# Reading the interface between a minibinder and Ycf3

The target was Ycf3, a photosystem I assembly protein from flowering plants (Mesangiospermae). The site was a mostly helical surface where aromatic and aliphatic side chains lay among glutamates and glutamines, and the binder was a 90-residue miniprotein that met it with two helices.

Target sequence: MSAQSEGNYAEALQNYYEAMRLEIDPYDRSYILYNIGLIHTSNGEHTKALEYYFRALERNPFLPQALNNMAVICHYAIRQGDSEVAESWFNQAAEYWKQAIALTPGNYIAAQNWLKITGRFE

Starting binder: SSEEEEARLAELKKESNENLLNIIATQAYMYEITKKMVAGQRKKADGKYDKKEVEEELRELRKAKRAALAYLIKNFEKQEKLQAQIAALQ

Modelled complex:
Amino acid sequence: MSAQSEGNYAEALQNYYEAMRLEIDPYDRSYILYNIGLIHTSNGEHTKALEYYFRALERNPFLPQALNNMAVICHYAIRQGDSEVAESWFNQAAEYWKQAIALTPGNYIAAQNWLKITGRFE
Amino acid sequence: SSEEEEARLAELKKESNENLLNIIATQAYMYEITKKMVAGQRKKADGKYDKKEVEEELRELRKAKRAALAYLIKNFEKQEKLQAQIAALQ
């Protein structure tokens, strides 16, 4: 937790929560949820980030940025598990990256290269 | 002892990692259900398919999603407890 940035994050979260209460268009709400996820990611709060990225995808299932960020969380979590769990994390990251790439071909070049190198191209 | 605290912390971190994997895998499963539900809504709008059969398919998908949601909530609660225990040892 970053003590110096906590006040700025808290204010940003409060502003997004208020925007959601205002009965906003579903795509605007998905964008708000995604941005809340970004704030949690910046705070290192991966569990909360996953919650909000997923809620964004429930509103707009065609949001490649959220899929990519969920894959990135999988990739970071690889270092926390033993070898048995690491493969499961690789497979999960690959699943999300493939979905993001399918929505926007030509984006996520680093993810495409990673899929190729790790043999998860399919 | 300090050694016991270190071993407990390591075990908690392992449990947290495994539970987080359960969370994100469940989210992936629910995302696939959502895509199937979108396809089912398109089948309804298309008019080429038996409306009753499509509605039954959608009902089963909603049932599966609700069950997965219950499991997901349980794992989020578990993760909160694990993170609190880890924080207390750090």
């Amino acid at each position: 937790m970053s003590a110096q940035s906590e006040g700025n994050y808290a204010e940003a979260l409060q502003n997004y929560y208020e925007a959601m209460r205002l009965e906003i268009d579903p795509y605007d709400r998905s964008y708000i949820l995604y941005n809340i996820g970004l704030i949690h990611t910046s705070n290192g709060e991966h569990t909360k980030a996953l919650e909000y990225y997923f809620r964004a995808l429930e509103r707009n299932p065609f949001l490649p940025q959220a899929l990519n960020n969920m894959a990135v969380i999988c990739h970071y979590a690889i270092r926390q598990g033993d070898s048995e769990v690491a493969e499961s994390w690789f497979n999960q990251a690959a699943e999300y990256w493939k979905q993001a790439i399918a929505l926007t071909p030509g984006n996520y070049i680093a993810a495409q290269n990673w899929l190729k190198i790790t043999g998860r191209f399919e | 002892s300090s050694e016991e605290e270190e071993a407990r912390l390591a075990e908690l971190k392992k449990e947290s990692n495994e539970n987080l994997l359960n969370i994100i895998a469940t989210q992936a499963y629910m995302y696939e259900i959502t895509k199937k539900m979108v396809a089912g809504q398109r089948k309804k709008a298309d008019g080429k398919y038996d409306k009753k059969e499509v509605e039954e398919e959608l009902r089963e998908l909603r049932k599966a999603k609700r069950a997965a949601l219950a499991y997901l909530i349980k794992n989020f609660e578990k993760q909160e407890k694990l993170q609190a225990q880890i924080a207390a040892l750090q």

Every structure and outcome here reflects how a structure prediction model saw the interface, and none was measured in a lab.

At the start, binder helix 1 ran across target L50, F54, W89 and Y96, while helix 2 touched target T47, E51, F54 and E58. Each design was made from the running best, initially the starting binder, and compared with it. Mutations were carried forward only when they improved on it.

## The middle of helix 1 and its surroundings

The first design combined I23→V on binder helix 1 with Q79→H on helix 2. I23 had only grazed target L50, and Q79 had rested against target T47. The pair was predicted to destabilize the complex greatly, and the model could not place the binder with confidence. Such modest contacts do not explain so large a loss, and neither mutation was tested alone.

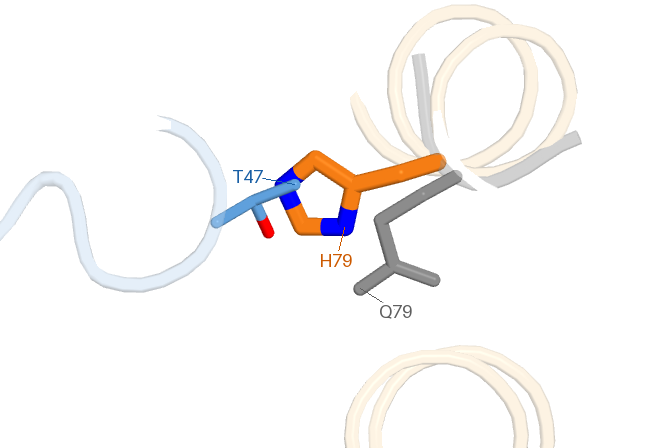
Binder Q79→H near target T47, overlaid on the earlier pose, with the old side chain in gray, the new one in orange and the target in blue. The close-ups each come from a single predicted structure, whose polar contacts are dashed; the text counts only contacts that most of the models share.

Binder N17, which hydrogen-bonded to target W89 and lay against it, was next changed by N17→H. By the model, this design was far less likely to bind. No reliable pose emerged. Histidine can also form hydrogen bonds, but its bulkier ring may not have fitted where the small amide did.

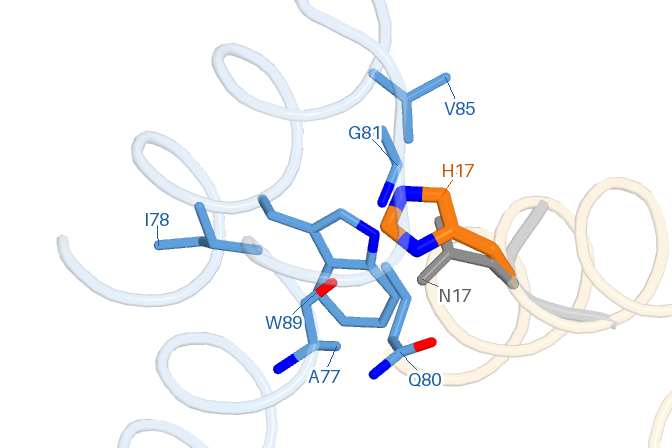
Binder N17→H on the earlier pose, with target Q80, V85 and W89 among the residues shown.

L20→Q and A28→S came together. Binder L20 had nestled among target T47, L50 and W89, while A28 had touched target Y96 and shared a backbone hydrogen bond with it. The modelled interface deteriorated sharply. Q20 met target V85 and hydrogen-bonded to W89, S28 bonded to target Q92, and binder N17 lost its hold on W89. The new polar contacts probably did not repay the lost nonpolar packing, though the blame cannot be divided between the mutations.

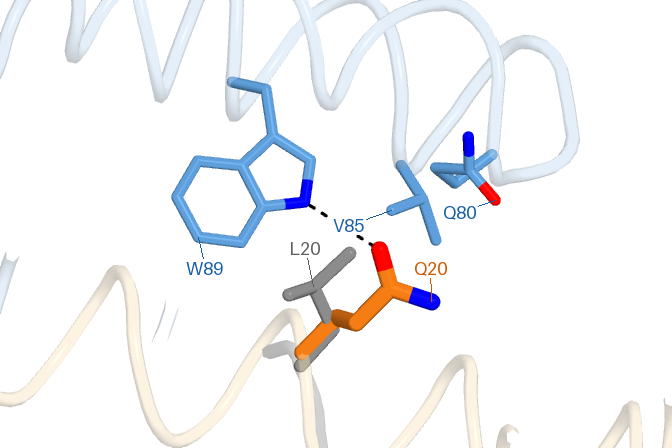
Binder L20→Q with target Q80, V85 and W89, the old binder overlaid on the new pose.

I24→N altered a binder residue that sat among target L50, M70, C74, W89, Q92 and Y96. It was expected to hurt badly. The binder shifted, leaving N24 hydrogen-bonded to target S88 and leaning on W89. An amide is costly to bury among nonpolar side chains, and it probably replaced the branched isoleucine poorly.

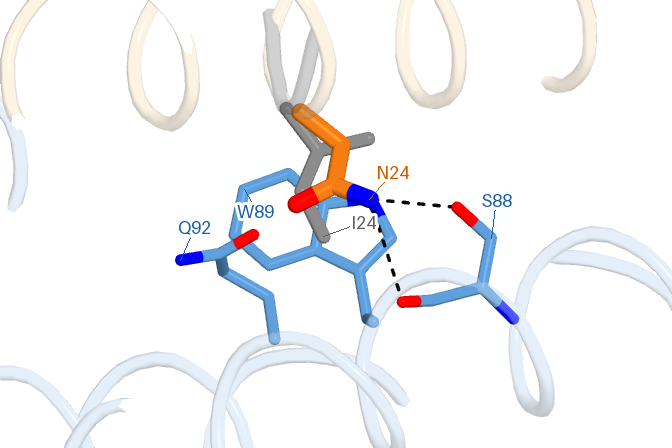
Binder I24→N with target S88, W89 and Q92, the old binder overlaid on the new pose.

Another design paired L20→V with Q27→G. Binder L20 had contacted target T47, L50 and W89, and Q27 had lain against target L50, F54 and M70 while hydrogen-bonding to the L50 backbone. A large destabilization was predicted. In a displaced pose, V20 reached only W89 and G27 scarcely met F54. Both mutations removed packing surface, and glycine also tends to weaken helices, so either could have been responsible.

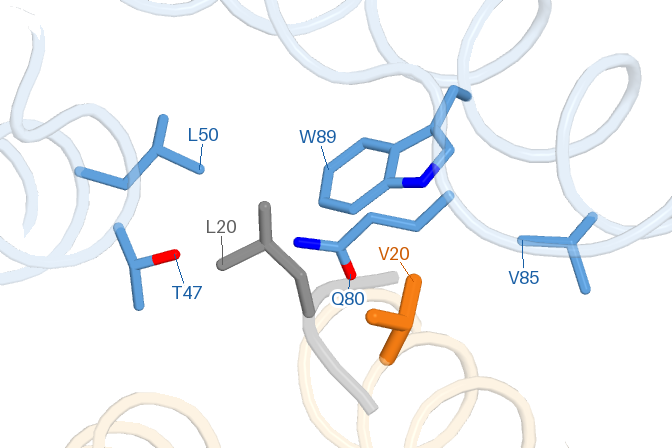
Binder L20→V with target T47, L50, Q80, V85 and W89.

L20→W put a larger side chain into the same spot between target T47, L50 and W89. The modelled interface deteriorated severely. Binder W20 still touched L50 and W89, but the pose moved, separating binder N17 from target W89 and binder L21 from target S88. Hydrophobicity alone was apparently not enough, and the indole may have been too bulky.

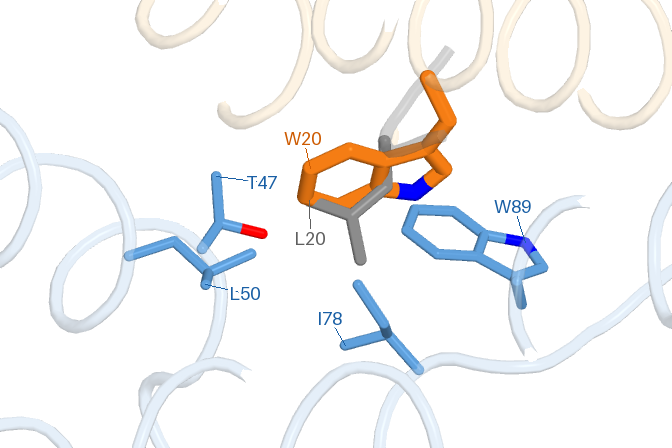
Binder L20→W with target T47, L50, I78 and W89.

Q27→S shortened the binder glutamine that had reached target F54, M70 and the backbone of L50. The model judged binding far less likely and offered no dependable placement. Serine is polar too, but presumably too short to supply the same hydrogen bond and packing, a reading that also fits the glycine design.

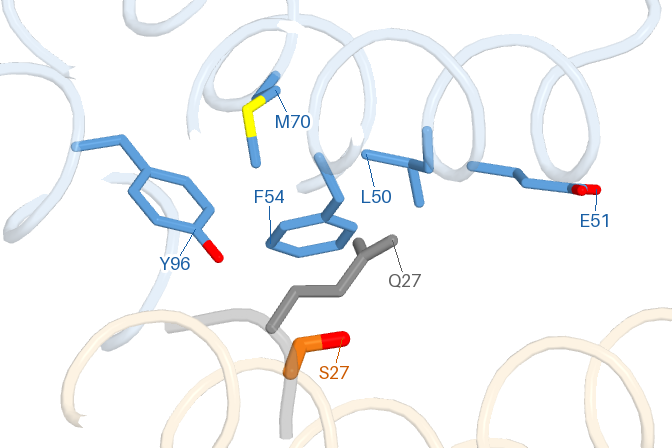
Binder Q27→S with target L50, E51, F54, M70 and Y96.

With L20→G, the binder gave up the side chain that had met target T47, L50 and W89. This was expected to hurt greatly, and the binder's position became uncertain. Smaller, larger and polar replacements had now all appeared in much poorer designs, two of them as single mutations, which suggests that leucine's size and shape suited this position.

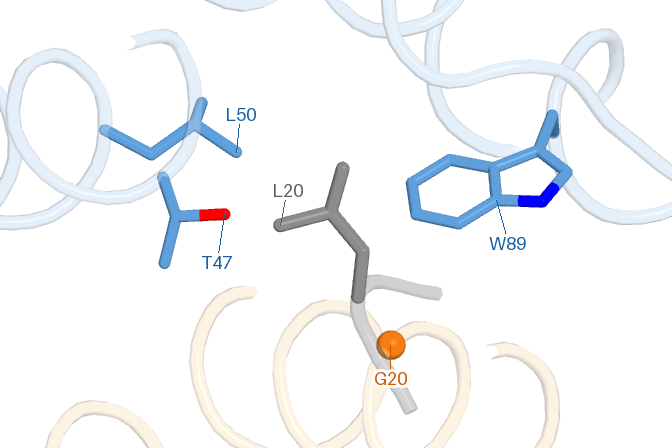
Binder L20→G with target T47, L50 and W89.

Next door, L21→K replaced a binder leucine that had rested on target S88 and W89. The mutation was predicted to destabilize the complex strongly. There was no trustworthy pose to inspect, but trading compact nonpolar packing for a flexible, charged side chain is a plausible cause. The starting binder was still the running best.

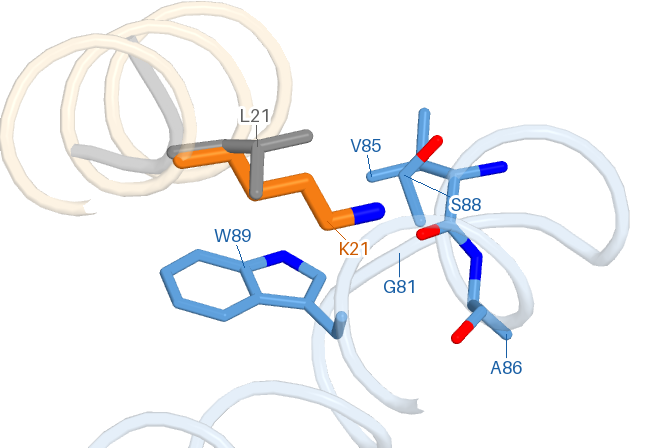
Binder L21→K on the earlier pose, with target V85, S88 and W89 among the residues shown.

## Around target E58 and the P61 loop

Q41→H, late in binder helix 1, was combined with K65→S on helix 2. Q41 had made no consistent contact with the target, whereas K65 had formed a salt bridge with target E58. The modelled interface improved greatly, and this design became the running best, carrying both mutations forward.

H41 settled against the target's loop residues I24, P61 and F62, while S65 only brushed E58. The whole binder also shifted: its N17 left target W89 for D82 and V85, and its L20 left target T47. The histidine ring may have anchored helix 1 on a nonpolar patch, or removing the lysine may have freed the binder to move. No variant separated these possibilities.

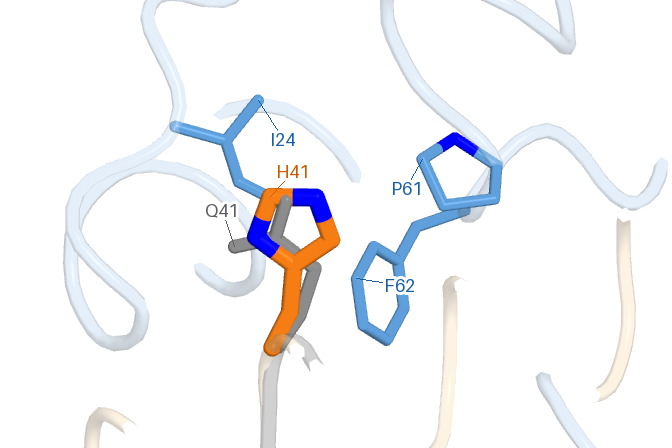
Binder Q41→H with target I24, P61 and F62, the old binder overlaid on the new pose.

## Helix 1 along target D82 to Q99

The next design carried N17→Y and I24→Q. In the running best, binder N17 touched target D82 and V85 and hydrogen-bonded to the D82 backbone, while binder I24 lay on target S88 and W89. By the model, the double mutant was much less likely to bind, and it had no well-defined pose. Tyrosine may have been too large, or glutamine a poor substitute for a branched side chain. Both ideas agree with the earlier single mutations, although those began from a different pose.

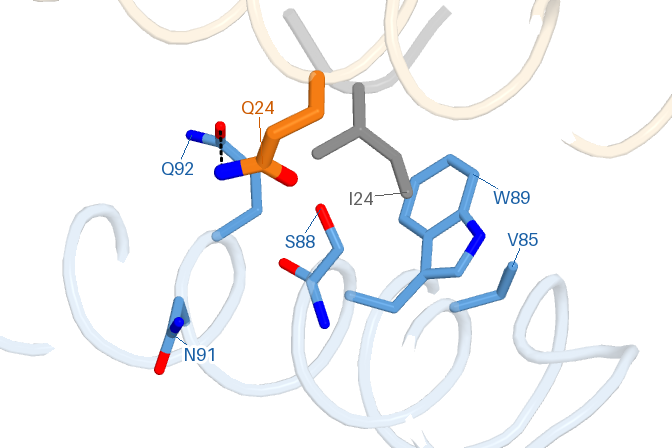
Binder I24→Q with target V85, S88, W89, N91 and Q92.

I24→E then changed only the binder isoleucine facing target S88 and W89. It was expected to hurt severely, and the model could not settle on a placement. A likely reason is that glutamate lacks isoleucine's compact branching and would have to shed water from its charge to lie against the tryptophan.

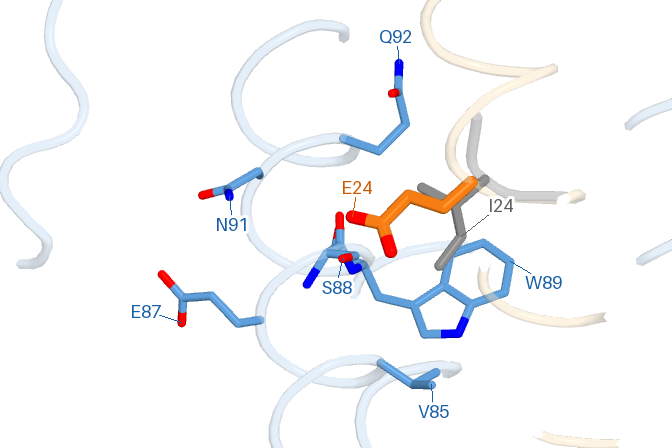
Binder I24→E on the earlier pose, with target E87, S88, W89 and Q92 among the residues shown.

Binder Y31 lay against target E95, Y96 and Q99 and hydrogen-bonded to the E95 backbone. The mutation Y31→L was predicted to stabilize the complex, and it joined H41 and S65 in the running best. L31 kept the same neighbours without the hydrogen bond. Meanwhile binder I24 reached target Q92, and binder K35 formed a salt bridge with target E95. The smaller side chain may have let the helix seat more comfortably.

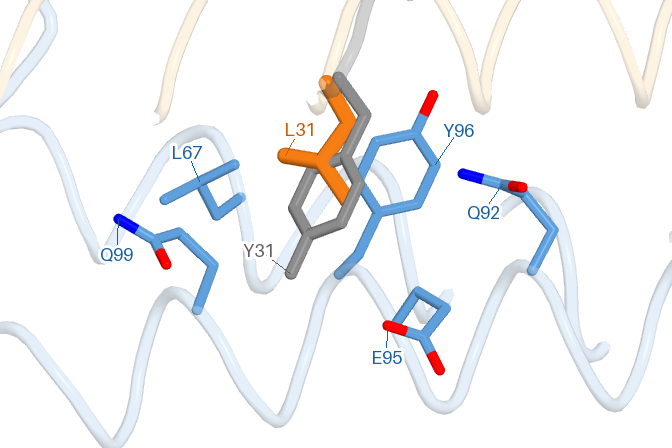
Binder Y31→L with target L67, Q92, E95, Y96 and Q99.

## Helix 2's acidic neighbours and the face of helix 1

On binder helix 2, R66→A removed an arginine that lay against target E58 and formed a salt bridge with it. The modelled interface was essentially unchanged, so R66 stayed. A66 hardly reached E58, which suggests that the bridge contributed little overall, as is common for ion pairs that compete with water.

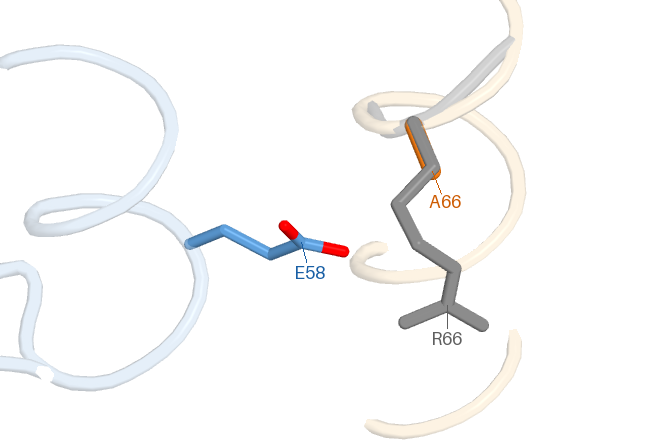
Binder R66→A with target E58.

I24→T revisited the binder isoleucine, by now in contact with target S88, W89 and Q92. The model found this design about as likely to bind as the running best, and it was not carried forward. T24 kept contact with S88 and W89 and hydrogen-bonded to S88, while binder L20 and Q27 also met W89. Threonine shares isoleucine's β-branching and retains a methyl group, which may explain why it fared better than asparagine, glutamine or glutamate. Those were tested in earlier backgrounds, however, so the comparison is imperfect.

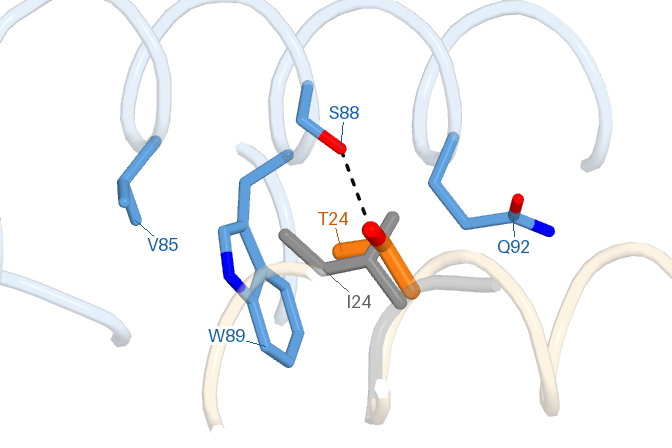
Binder I24→T with target V85, S88, W89 and Q92.

L21→V trimmed a binder leucine that now rested on target E84 and V85. It was expected neither to help nor to hurt, and leucine was retained. V21 made only glancing contact with V85, so full packing here seemed dispensable in this pose. The earlier result with lysine could reflect its charge, or the different surroundings of position 21 in the starting pose.

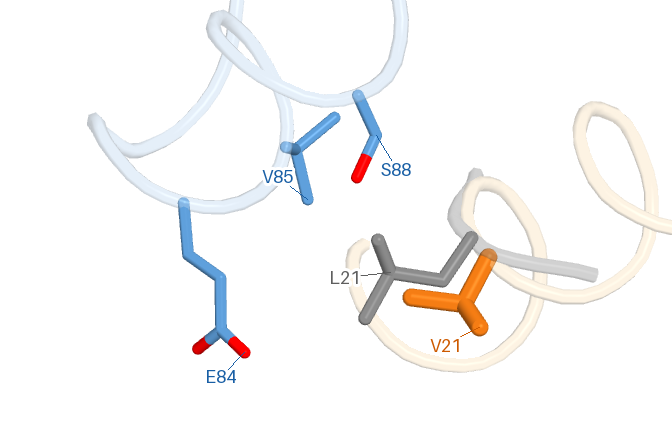
Binder L21→V with target E84, V85 and S88.

Back on helix 2, I73→R replaced a binder isoleucine that touched target E51. Predicted stability stayed about level, leaving the running best as it was. R73 kept the contact and added a salt bridge to E51, and binder F76 also reached that glutamate. The cost of desolvating and ordering a long arginine may have cancelled the attraction.

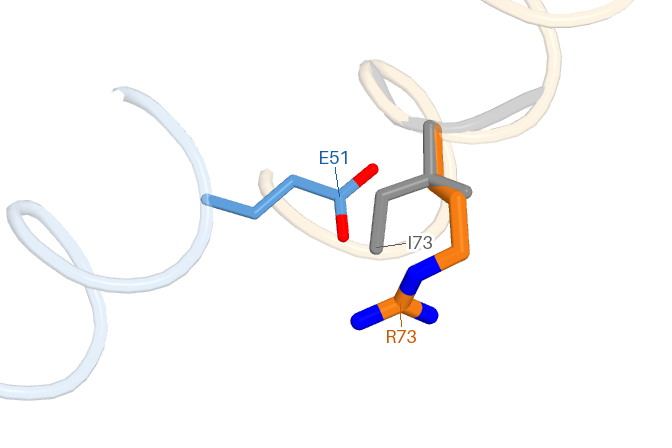
Binder I73→R with target E51.

L31→Q was tried together with K51→Y on helix 2. Binder L31 had lain against target E95, Y96 and Q99, while K51 had just skimmed target E23. The modelled interface neither improved nor deteriorated appreciably, and neither mutation was kept. Q31 stayed against E95 and Y96 and hydrogen-bonded to target Q92, Q99 and the E95 backbone. Y51 found no lasting partner, and binder K35 lost its salt bridge to E95. Position 31 thus appeared to accept a medium-sized side chain of either polarity, although the two mutations could have offset each other.

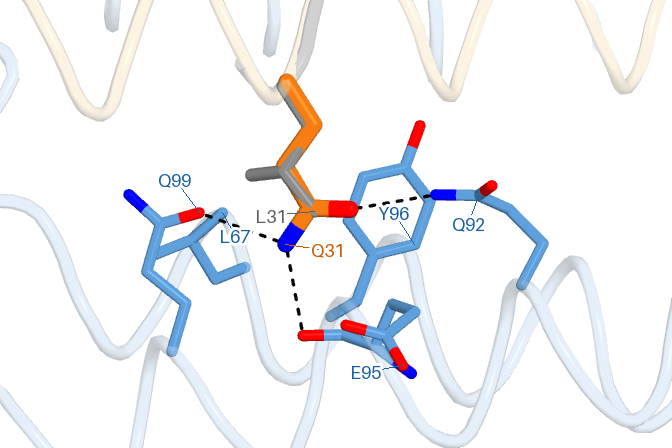
Binder L31→Q with target L67, Q92, E95, Y96 and Q99.

## The whole interface

The best design overall carried Y31→L, Q41→H and K65→S, and by the model it was far more likely to bind than the starting binder. Its interface was predicted with confidence.

Final binder: SSEEEEARLAELKKESNENLLNIIATQAYMLEITKKMVAGHRKKADGKYDKKEVEEELRELRKASRAALAYLIKNFEKQEKLQAQIAALQ

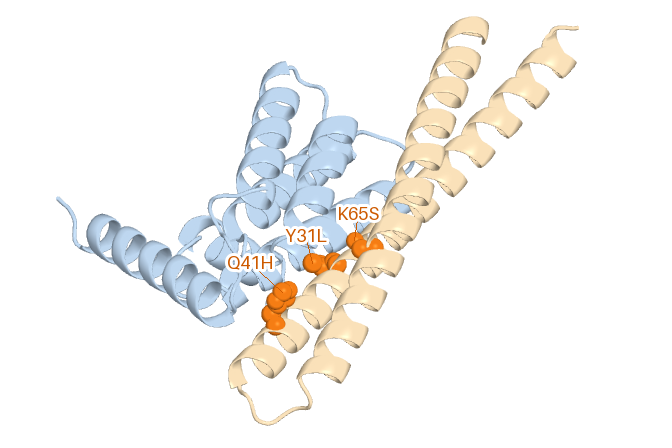
The final complex, with the target in pale blue, the binder in pale orange and the side chains that differ from the start as orange spheres.

The predictions favored a long helix reaching from target D82 and V85, across W89 and Y96, to the P61 and F62 loop. On the binder, they favored a small amide at 17, leucine at 20, a β-branched residue at 24 and glutamine at 27, although 20 and 27 were varied only in the starting pose. Position 21 accepted leucine or, in the later pose, valine, and position 31 did better with leucine than with tyrosine. The largest predicted gain came from histidine at 41, against the target's loops, together with serine at 65.

Helix 2 supplied further packing around target L50, E51 and F54, but removing a salt bridge at binder position 66 or adding one at 73 made little predicted difference. The changes to avoid, by these predictions, were in the middle of binder helix 1: rings at 17, shrinking or enlarging L20, lysine at 21, amides or a negative charge at 24, and very short side chains at 27.